The starting design is a nanobody modelled against a mostly helical face of an IS200/IS605 family transposase from Eubacteriales. Every structure and binding outcome here is computed, and none has been measured.

Target: MDNNSLTHTVCNCKYSVVFVPKYRIQPFYGKHKRDIGGILRTLCDQKEIEIFKAIASADYLHMVISIPSKYSISDIVKYLKRKSSILIFDKNLNLKNKYGNKQFWCIGYYINTVEFDENLIKEYVKKQIQNDISNQD

Starting nanobody: QVQLVESGGGLVQVGGSLRLSCVVSGSDFSDYFAGWYRQAPGKRREMVADIDTSGSTFYAGSVKGRFTISRDNAKKTSYLQMNNVKPEDTGVYYCRLGDFDSYWGQGTQVTVSS

This is the structural model for those sequences.
Amino acid sequence: MDNNSLTHTVCNCKYSVVFVPKYRIQPFYGKHKRDIGGILRTLCDQKEIEIFKAIASADYLHMVISIPSKYSISDIVKYLKRKSSILIFDKNLNLKNKYGNKQFWCIGYYINTVEFDENLIKEYVKKQIQNDISNQD
Amino acid sequence: QVQLVESGGGLVQVGGSLRLSCVVSGSDFSDYFAGWYRQAPGKRREMVADIDTSGSTFYAGSVKGRFTISRDNAKKTSYLQMNNVKPEDTGVYYCRLGDFDSYWGQGTQVTVSS
């Protein structure tokens, strides 16, 4: 059953969102982690998207965010992934060269209205890594 | 210990200008994004402007073209130049330093009067 009636009557909902970097590059250390974190917070804040929690594990990023009901959830997630990729590459030539000016994040995303389910997140990340391996030449 | 101290707030007439400063101590200021946020009574704190480690700037739509953020890494200071202020710019202005996690100042009041 769709969420139309609840979405239209509720201002903001919390979402657990997971992004996985392409090519199993583990970018969440030191300066890279600070830059990626700053970029994502800035992009969220520009759209009035509140970050309640962010965990940068070695091979994925998990955020708990609220998205204003005026935005499509999928459009916001696509915006965050696209804009952050551009800004990450602008700041880090080594990453840009490794990715060849392509998207930093794997295709797709995990999203769930449940605040936290570590097992579901780990399973999603495992599938994304396997897909990334399968699509590499 | 990281400390952020804002200054420059006060009363300003509609259409006027004000410059806010945020002096940071106890951190590698140049390694972090710096920003300015504001909070009006009864509302949540909202982003006004952000500046990254290389000087690239980001603005809320409501202030773009009127406000300018800058940073001086040697002085560990960020600035917010507020031009052509409007009544809706009234609020407590906070400086921020960080990435996902943030250090915050204690805030400085800006009041725009007609």

Residues are numbered sequentially along each chain, not by an antibody scheme. In the binder's CDR3, Phe100 nestles among target Gly37, Leu40, Ala54, Leu61 and Met63. CDR1 lies against target Arg34, Gly38 and Ile39, while CDR2 reaches target Thr42 and Lys91. The framework also takes part, with its Tyr37 hydrogen-bonded to target Asp45. Each mutant is compared with the parent sequence, the best design up to that point.

## Positions 52, 100 and 102

Suppose D52Y/F100Q/S102N is introduced into the binder: what happens to binding? It is predicted to weaken greatly, and no reliable pose emerges. Tyr52 gives up CDR2's salt bridge to target Lys91, and Gln100 offers a polar amide to a largely nonpolar patch. Either could be costly. Ser102 in CDR3 only grazes target Arg41, so it has less to lose.

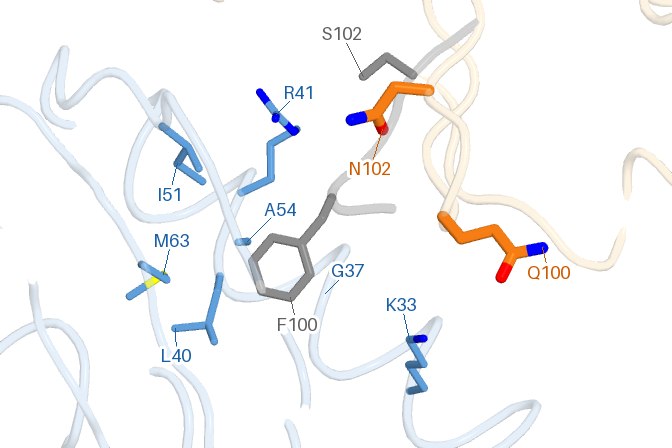
F100Q/S102N is laid onto the parent pose near target Gly37, Leu40 and Arg41, with old side chains gray, new ones orange and target residues blue. The close-ups each come from a single predicted structure, whose polar contacts are dashed; some don't hold up in repeat predictions, and the text doesn't count them.

## Positions 50 and 99

If the binder carries D50Y/D99N, does binding get stronger? Yes, it is predicted to, and this mutant becomes the parent sequence. In CDR2, Tyr50 rests against target Thr42 without the hydrogen bond Asp50 makes. In CDR3, Asn99 keeps the contact with target Arg34 and the backbone hydrogen bond to target Arg41, but leaves target Gly37.

Elsewhere, some packing shifts and salt bridges appear, joining binder Arg44 to target Glu48 and binder Arg96 to target Asp45. Shedding negative charge may help the binder settle beside these acids, though neither change is tested alone.

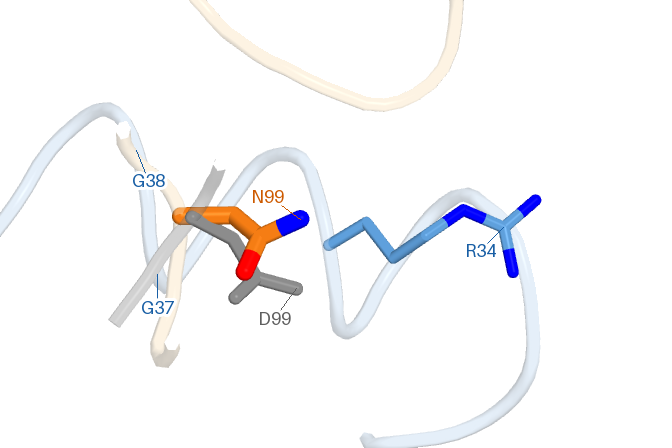
D99N is shown with target Arg34, Gly37 and Gly38.

## Positions 31, 58 and 99

Is D31E/F58T/N99D a gain-of-affinity mutant? No, predicted affinity falls sharply, and the pose is uncertain. Glu31 lengthens the CDR1 acid that pairs with target Arg34, Thr58 removes a CDR2 ring lying against target Gln46, and Asp99 restores a charge. Since the starting design docks with Asp99, that reversal alone seems an incomplete explanation.

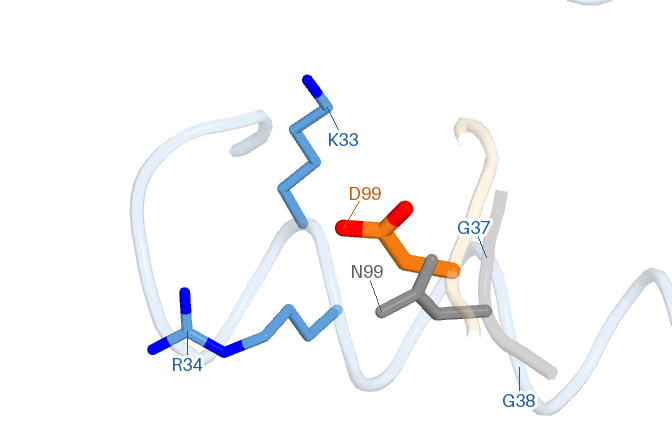
N99D appears beside target Lys33, Arg34 and Gly37.

## Positions 50 and 53

Does Y50F/T53H damage binding? It does: modelled binding suffers badly, with no dependable placement on the target. Phe50 keeps the ring that meets target Thr42 and drops only a hydroxyl. His53 replaces a small CDR2 threonine hydrogen-bonded to target Lys31 and Asp35. Its ring may fit poorly there, but the two effects cannot be separated.

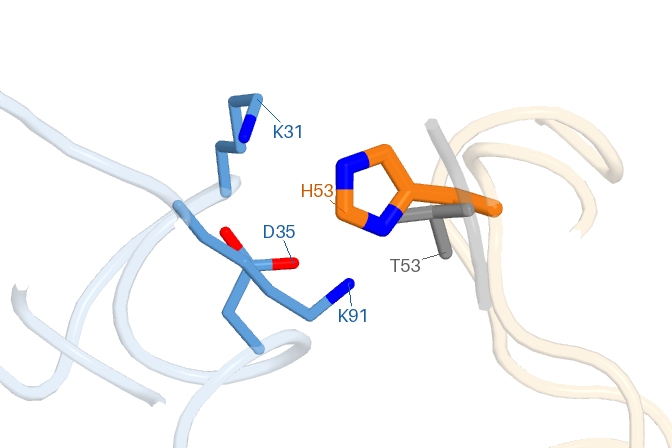
T53H is drawn with target Lys31, Asp35 and Lys91.

## Positions 33, 50 and 58

If we swap in F33W/Y50D/F58Y, does the binder hold on any differently? Yes, its predicted hold is far weaker. Trp33 in CDR1 keeps the contacts with target Gly38 and Ile39 and adds a hydrogen bond to target Asp35, but binder Thr53 loses its bonds to target Lys31 and Asp35. Asp50 trades packing on target Thr42 for a hydrogen bond, and binder Met47 loses that threonine too. Tyr58 leaves target Gln46. The new bonds apparently do not repay these losses.

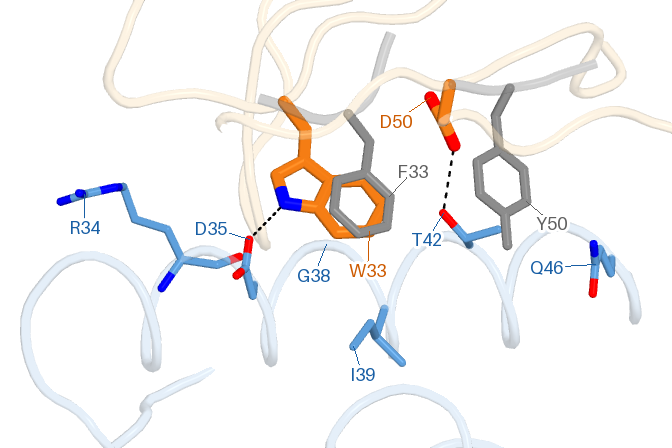
F33W/Y50D is shown with target Asp35, Gly38, Ile39 and Thr42.

## Positions 58, 96 and 100

What happens if F58N/R96L/F100R is introduced? Binding is expected to be much weaker, and the binder cannot be placed with confidence. Leu96 in CDR3 cannot form the salt bridge to target Asp45, and Asn58 removes the ring beside target Gln46. Arg100 brings a charge to where phenylalanine touches target Ile36, Leu40 and Leu61, probably a poor match.

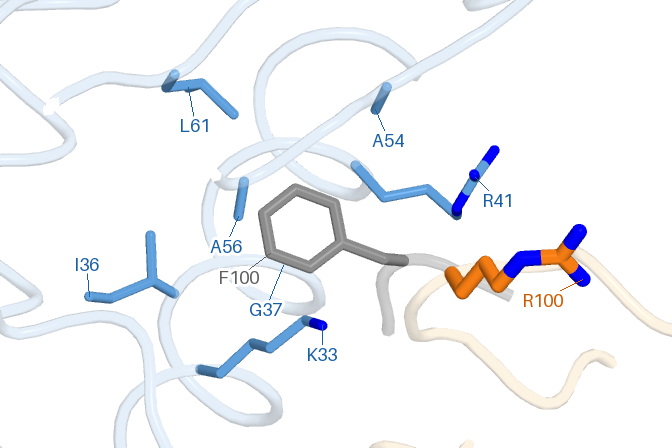
F100R is overlaid on the parent pose among target Ile36, Ala54 and Leu61.

## Positions 31, 50 and 52

Does a binder carrying D31E/Y50D/D52W bind more strongly? No, it is predicted to bind far more weakly, and its new contacts are unresolved. Trp52 puts a bulky neutral ring in place of the acid paired with target Lys91, while Asp50 removes the ring against target Thr42. These CDR2 losses plausibly matter more than the longer acid at 31.

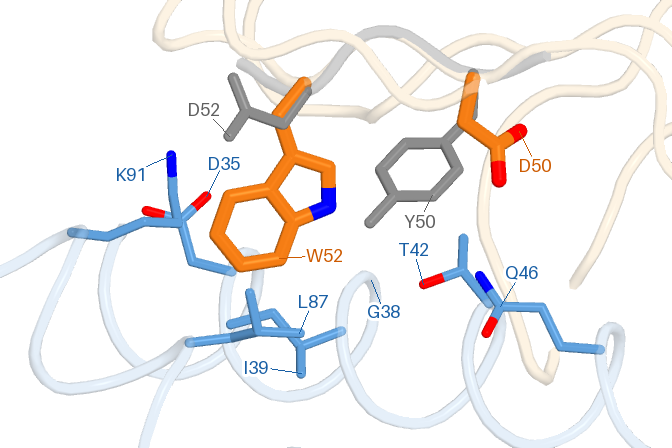
Y50D/D52W is laid onto the parent pose near target Thr42, Leu87 and Lys91.

## Positions 31, 96 and 100

Does D31F/R96P/F100V bring a gain in affinity? No, computed affinity drops steeply, with no trustworthy pose. Phe31 and Pro96 remove the charges that pair with target Arg34 and Asp45, respectively, and proline may also distort the base of CDR3. Val100 stays hydrophobic but is probably too short to cover the phenylalanine's patch.

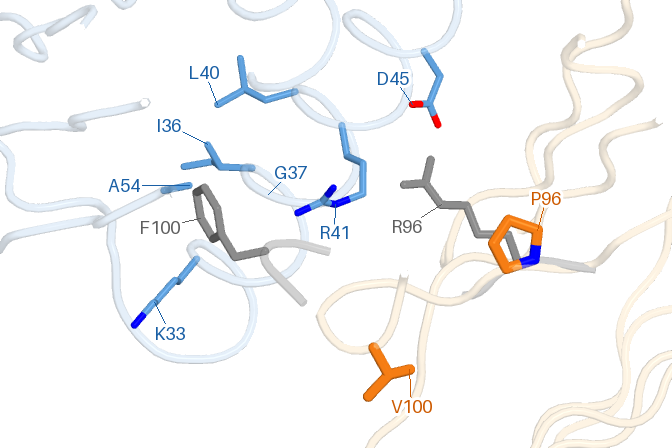
R96P/F100V is overlaid on the parent pose with target Leu40, Arg41 and Asp45.

## Positions 31, 53 and 98

Does D31Q/T53I/G98Y harm binding? It doesn't; predicted binding improves, and this mutant becomes the parent sequence. Gly98 in CDR3 hardly reaches the target, whereas Tyr98 lies against target Gly38 and Arg41 and hydrogen-bonds to target Thr42. A glycine on a helix leaves room for a partner's ring, so filling that space is a plausible source of the gain, though it is not isolated.

Gln31 still touches target Arg34 but loses the salt bridge. Ile53 also leans on that arginine, giving up threonine's hydrogen bonds to target Lys31 and Asp35. Those polar links appear dispensable in this combination.

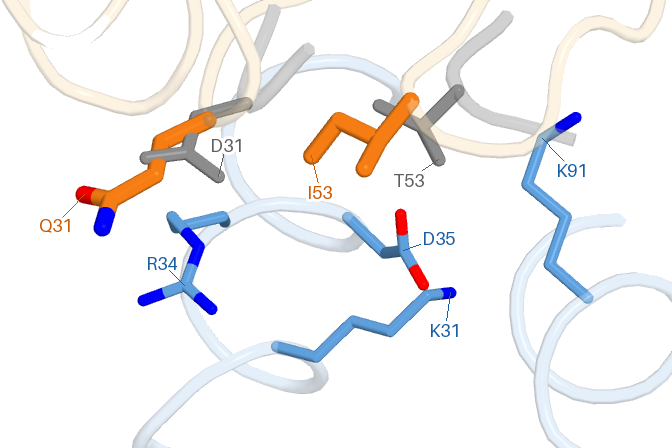
D31Q/T53I is shown with target Lys31, Arg34 and Asp35.

## Positions 52, 53 and 102

With D52W/I53R/S102D swapped in, does the binder's grip change? Yes, it is modelled as much weaker. Trp52 spreads over target Ile39, Thr42, Leu87 and Lys91 but forfeits the salt bridge to that lysine. Arg53 pairs with target Asp35 while sitting near the like charge of target Arg34, and Asp102 pairs with target Arg41. Meanwhile, binder Arg96 and Met47 both lose target Asp45, and Met47 also loses target Thr42. The established contacts may be worth more than their replacements.

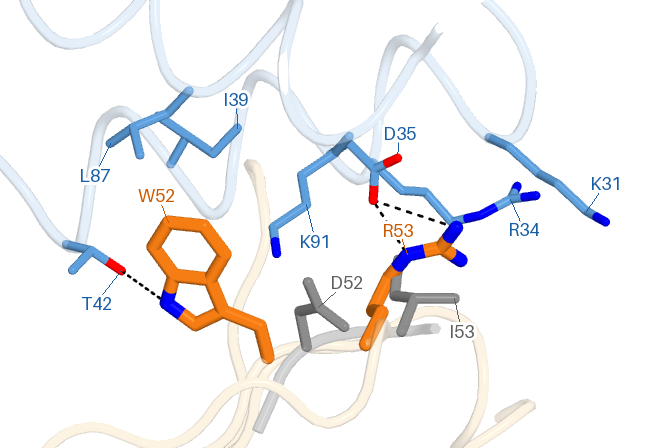
D52W/I53R appears with target Arg34, Asp35, Ile39 and Lys91.

## Positions 98 and 100

Suppose the binder takes on Y98L/F100T: how does it fare? Predicted binding is far poorer, and the pose is in doubt. Leu98 cannot make the hydrogen bond to target Thr42, and Thr100 offers little surface to target Ile36, Leu40 and Leu61. Losing both rings probably strips CDR3 of much of its packing.

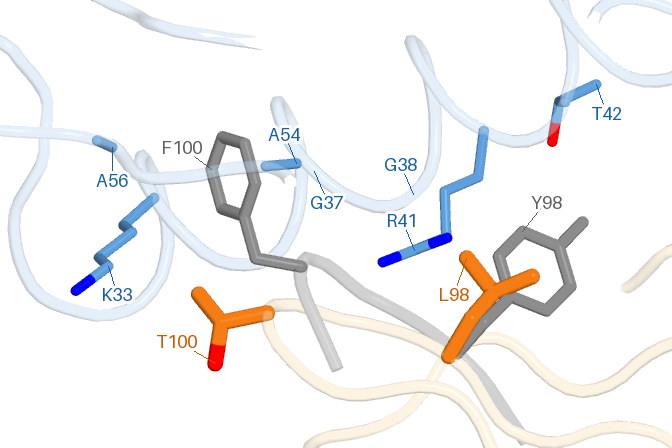
Y98L/F100T is laid onto the parent pose beside target Gly38, Thr42 and Ala54.

## Positions 50, 96 and 99

If the binder carries Y50W/R96W/N99Y, does binding strengthen? No, it is predicted to weaken severely, with no clear docking. Trp96 removes the salt bridge to target Asp45. Larger side chains at 50 and 99 may also crowd target Thr42 and Arg34, although no pose confirms this.

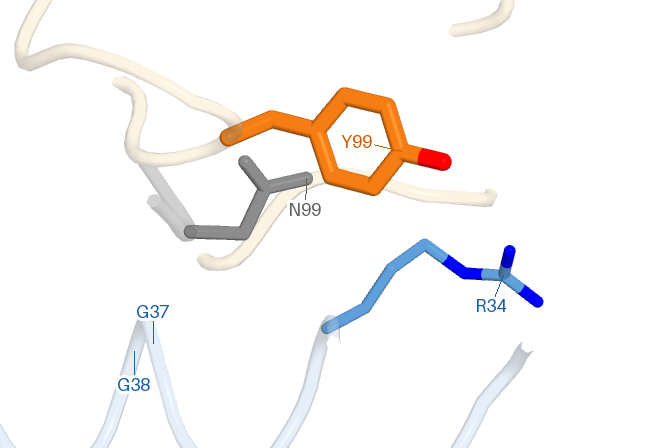
N99Y is overlaid on the parent pose near target Arg34, Gly37 and Gly38.

## Positions 99 and 102

Is N99R/S102P an affinity-raising pair? No, it greatly reduces predicted affinity and leaves the placement uncertain. Asn99 sits against target Arg34 and bonds through the backbone to target Arg41, so an arginine here may be repelled. Pro102 replaces a serine touching target Arg41 and could bend CDR3 out of shape.

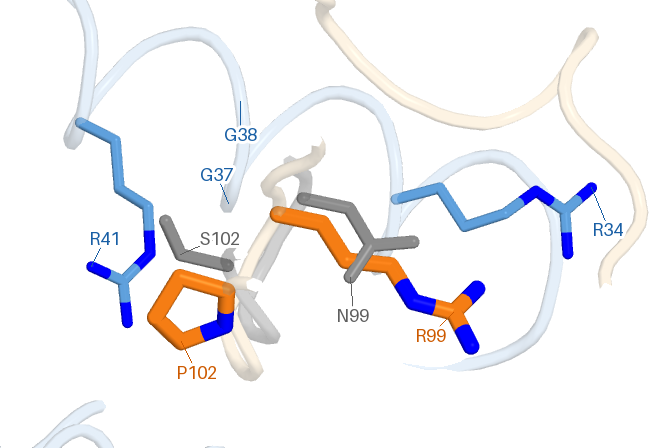
N99R/S102P is drawn with target Arg34, Gly38 and Arg41.

## Positions 50 and 52

Does Y50L/D52E impair binding? It does; predicted binding is weaker, though the binder stays docked. Leu50 still meets target Thr42, and Glu52 keeps the salt bridge to target Lys91 but no longer packs against it. Binder Phe33 loses target Asp35 and Ile39, and binder Met47 loses target Thr42. Despite added contacts at binder Phe58 and Phe100, the result suggests that shape matters in CDR2 as well as charge.

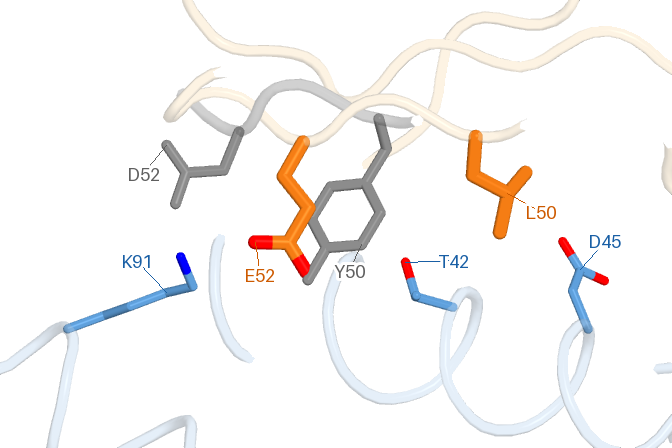
Y50L/D52E is shown with target Thr42, Asp45 and Lys91.

## Positions 31 and 100

If we swap in Q31E/F100E, does the binder hold the target differently? Yes, its predicted hold weakens. Glu31 gains a salt bridge to target Arg34. Glu100 keeps the backbone hydrogen bond to target Arg41 but packs only against target Lys33, abandoning the nonpolar patch. The pose thus survives without Phe100, but the lost packing seems to outweigh the new charge pair.

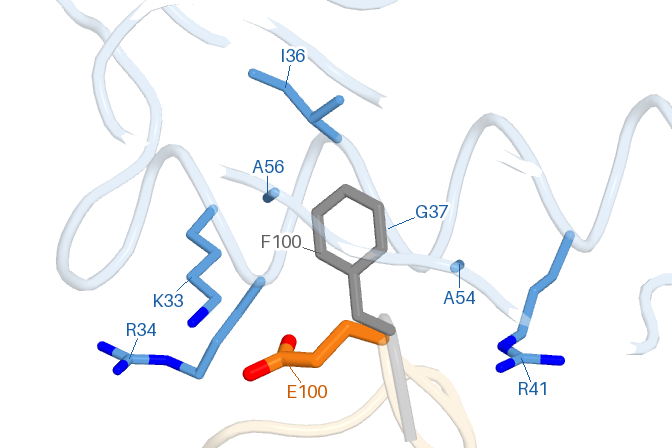
F100E appears among target Lys33, Ile36, Arg41 and Ala54.

## Positions 52, 98 and 102

What happens to binding if D52E/Y98Q/S102F goes in? It is expected to fall a long way, with no reliable pose. Gln98 removes the ring over target Gly38, and Phe102 adds bulk beside target Arg41. Because Glu52 still reaches target Lys91 in Y50L/D52E, the CDR3 changes are likelier causes of the uncertain docking.

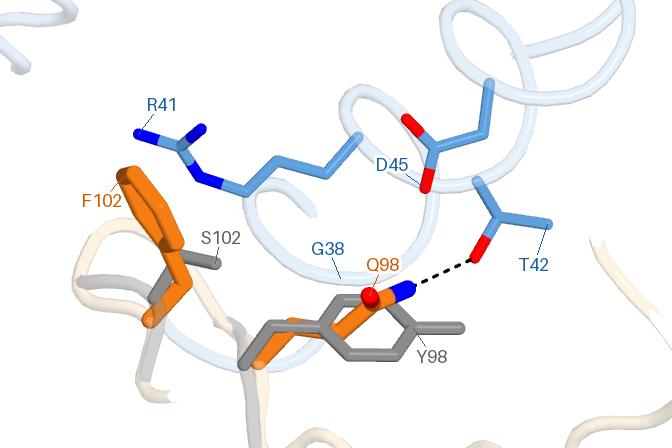
Y98Q/S102F is drawn with target Gly38, Arg41 and Thr42.

## Positions 33, 54 and 98

Does carrying F33D/S54N/Y98N make binding stronger? No, computed binding is far weaker, and the new contacts cannot be assigned. Asp33 and Asn98 replace both rings that cover target Gly38, and Asp33 may also be repelled by target Asp35. Asn54 alters the CDR2 serine that hydrogen-bonds to target Lys31.

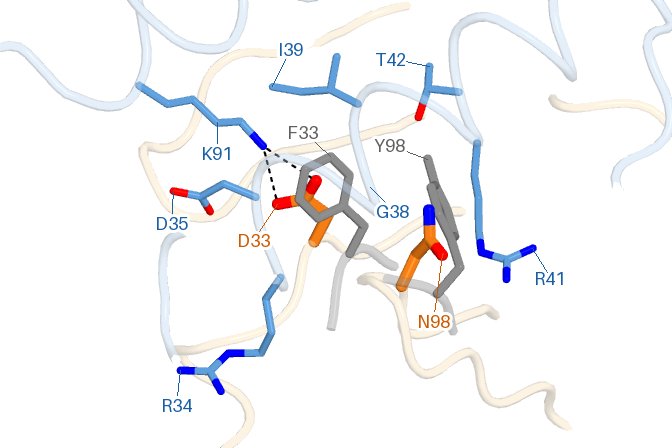
F33D/Y98N is shown with target Asp35, Gly38, Ile39 and Thr42.

## What the target favors

The best design carries D50Y/D99N and D31Q/T53I/G98Y. It has a confidently modelled interface and is predicted to bind far better than the start.

Final nanobody: QVQLVESGGGLVQVGGSLRLSCVVSGSDFSQYFAGWYRQAPGKRREMVAYIDISGSTFYAGSVKGRFTISRDNAKKTSYLQMNNVKPEDTGVYYCRLYNFDSYWGQGTQVTVSS

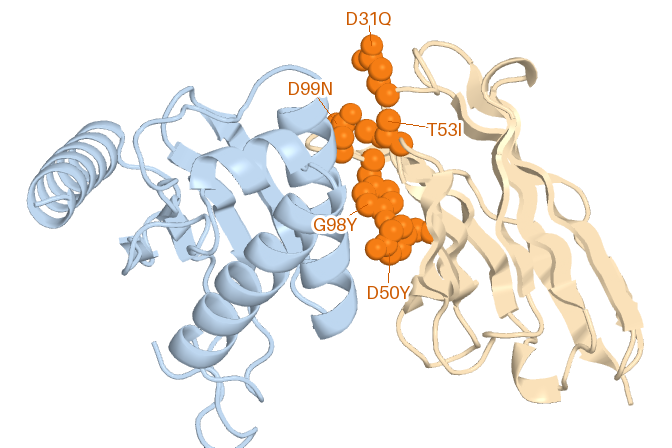
The final complex shows the target in pale blue and the binder in pale orange, with side chains that differ from the start as orange spheres.

The predictions favor aromatic cover along the target helix that runs through Gly38 and Thr42. That means binder Phe100 in the nonpolar patch around target Leu40 and Leu61, binder Phe33 and Tyr98 over target Gly38, and binder Tyr50 against target Thr42. Around this core they favor salt bridges from binder Asp52, Arg96 and Arg44 to target Lys91, Asp45 and Glu48, respectively. Beside target Arg34, the binder's neutral Gln31, Ile53 and Asn99 serve well.

Because every mutant combines changes, these preferences are inferences. The predictions argue against small or polar replacements for the rings at 33, 98 and 100, bulky rings at 52, loss of Arg96, arginine next to target Arg34, and proline in CDR3. They also disfavor adding a hydrogen bond or salt bridge at the cost of existing packing.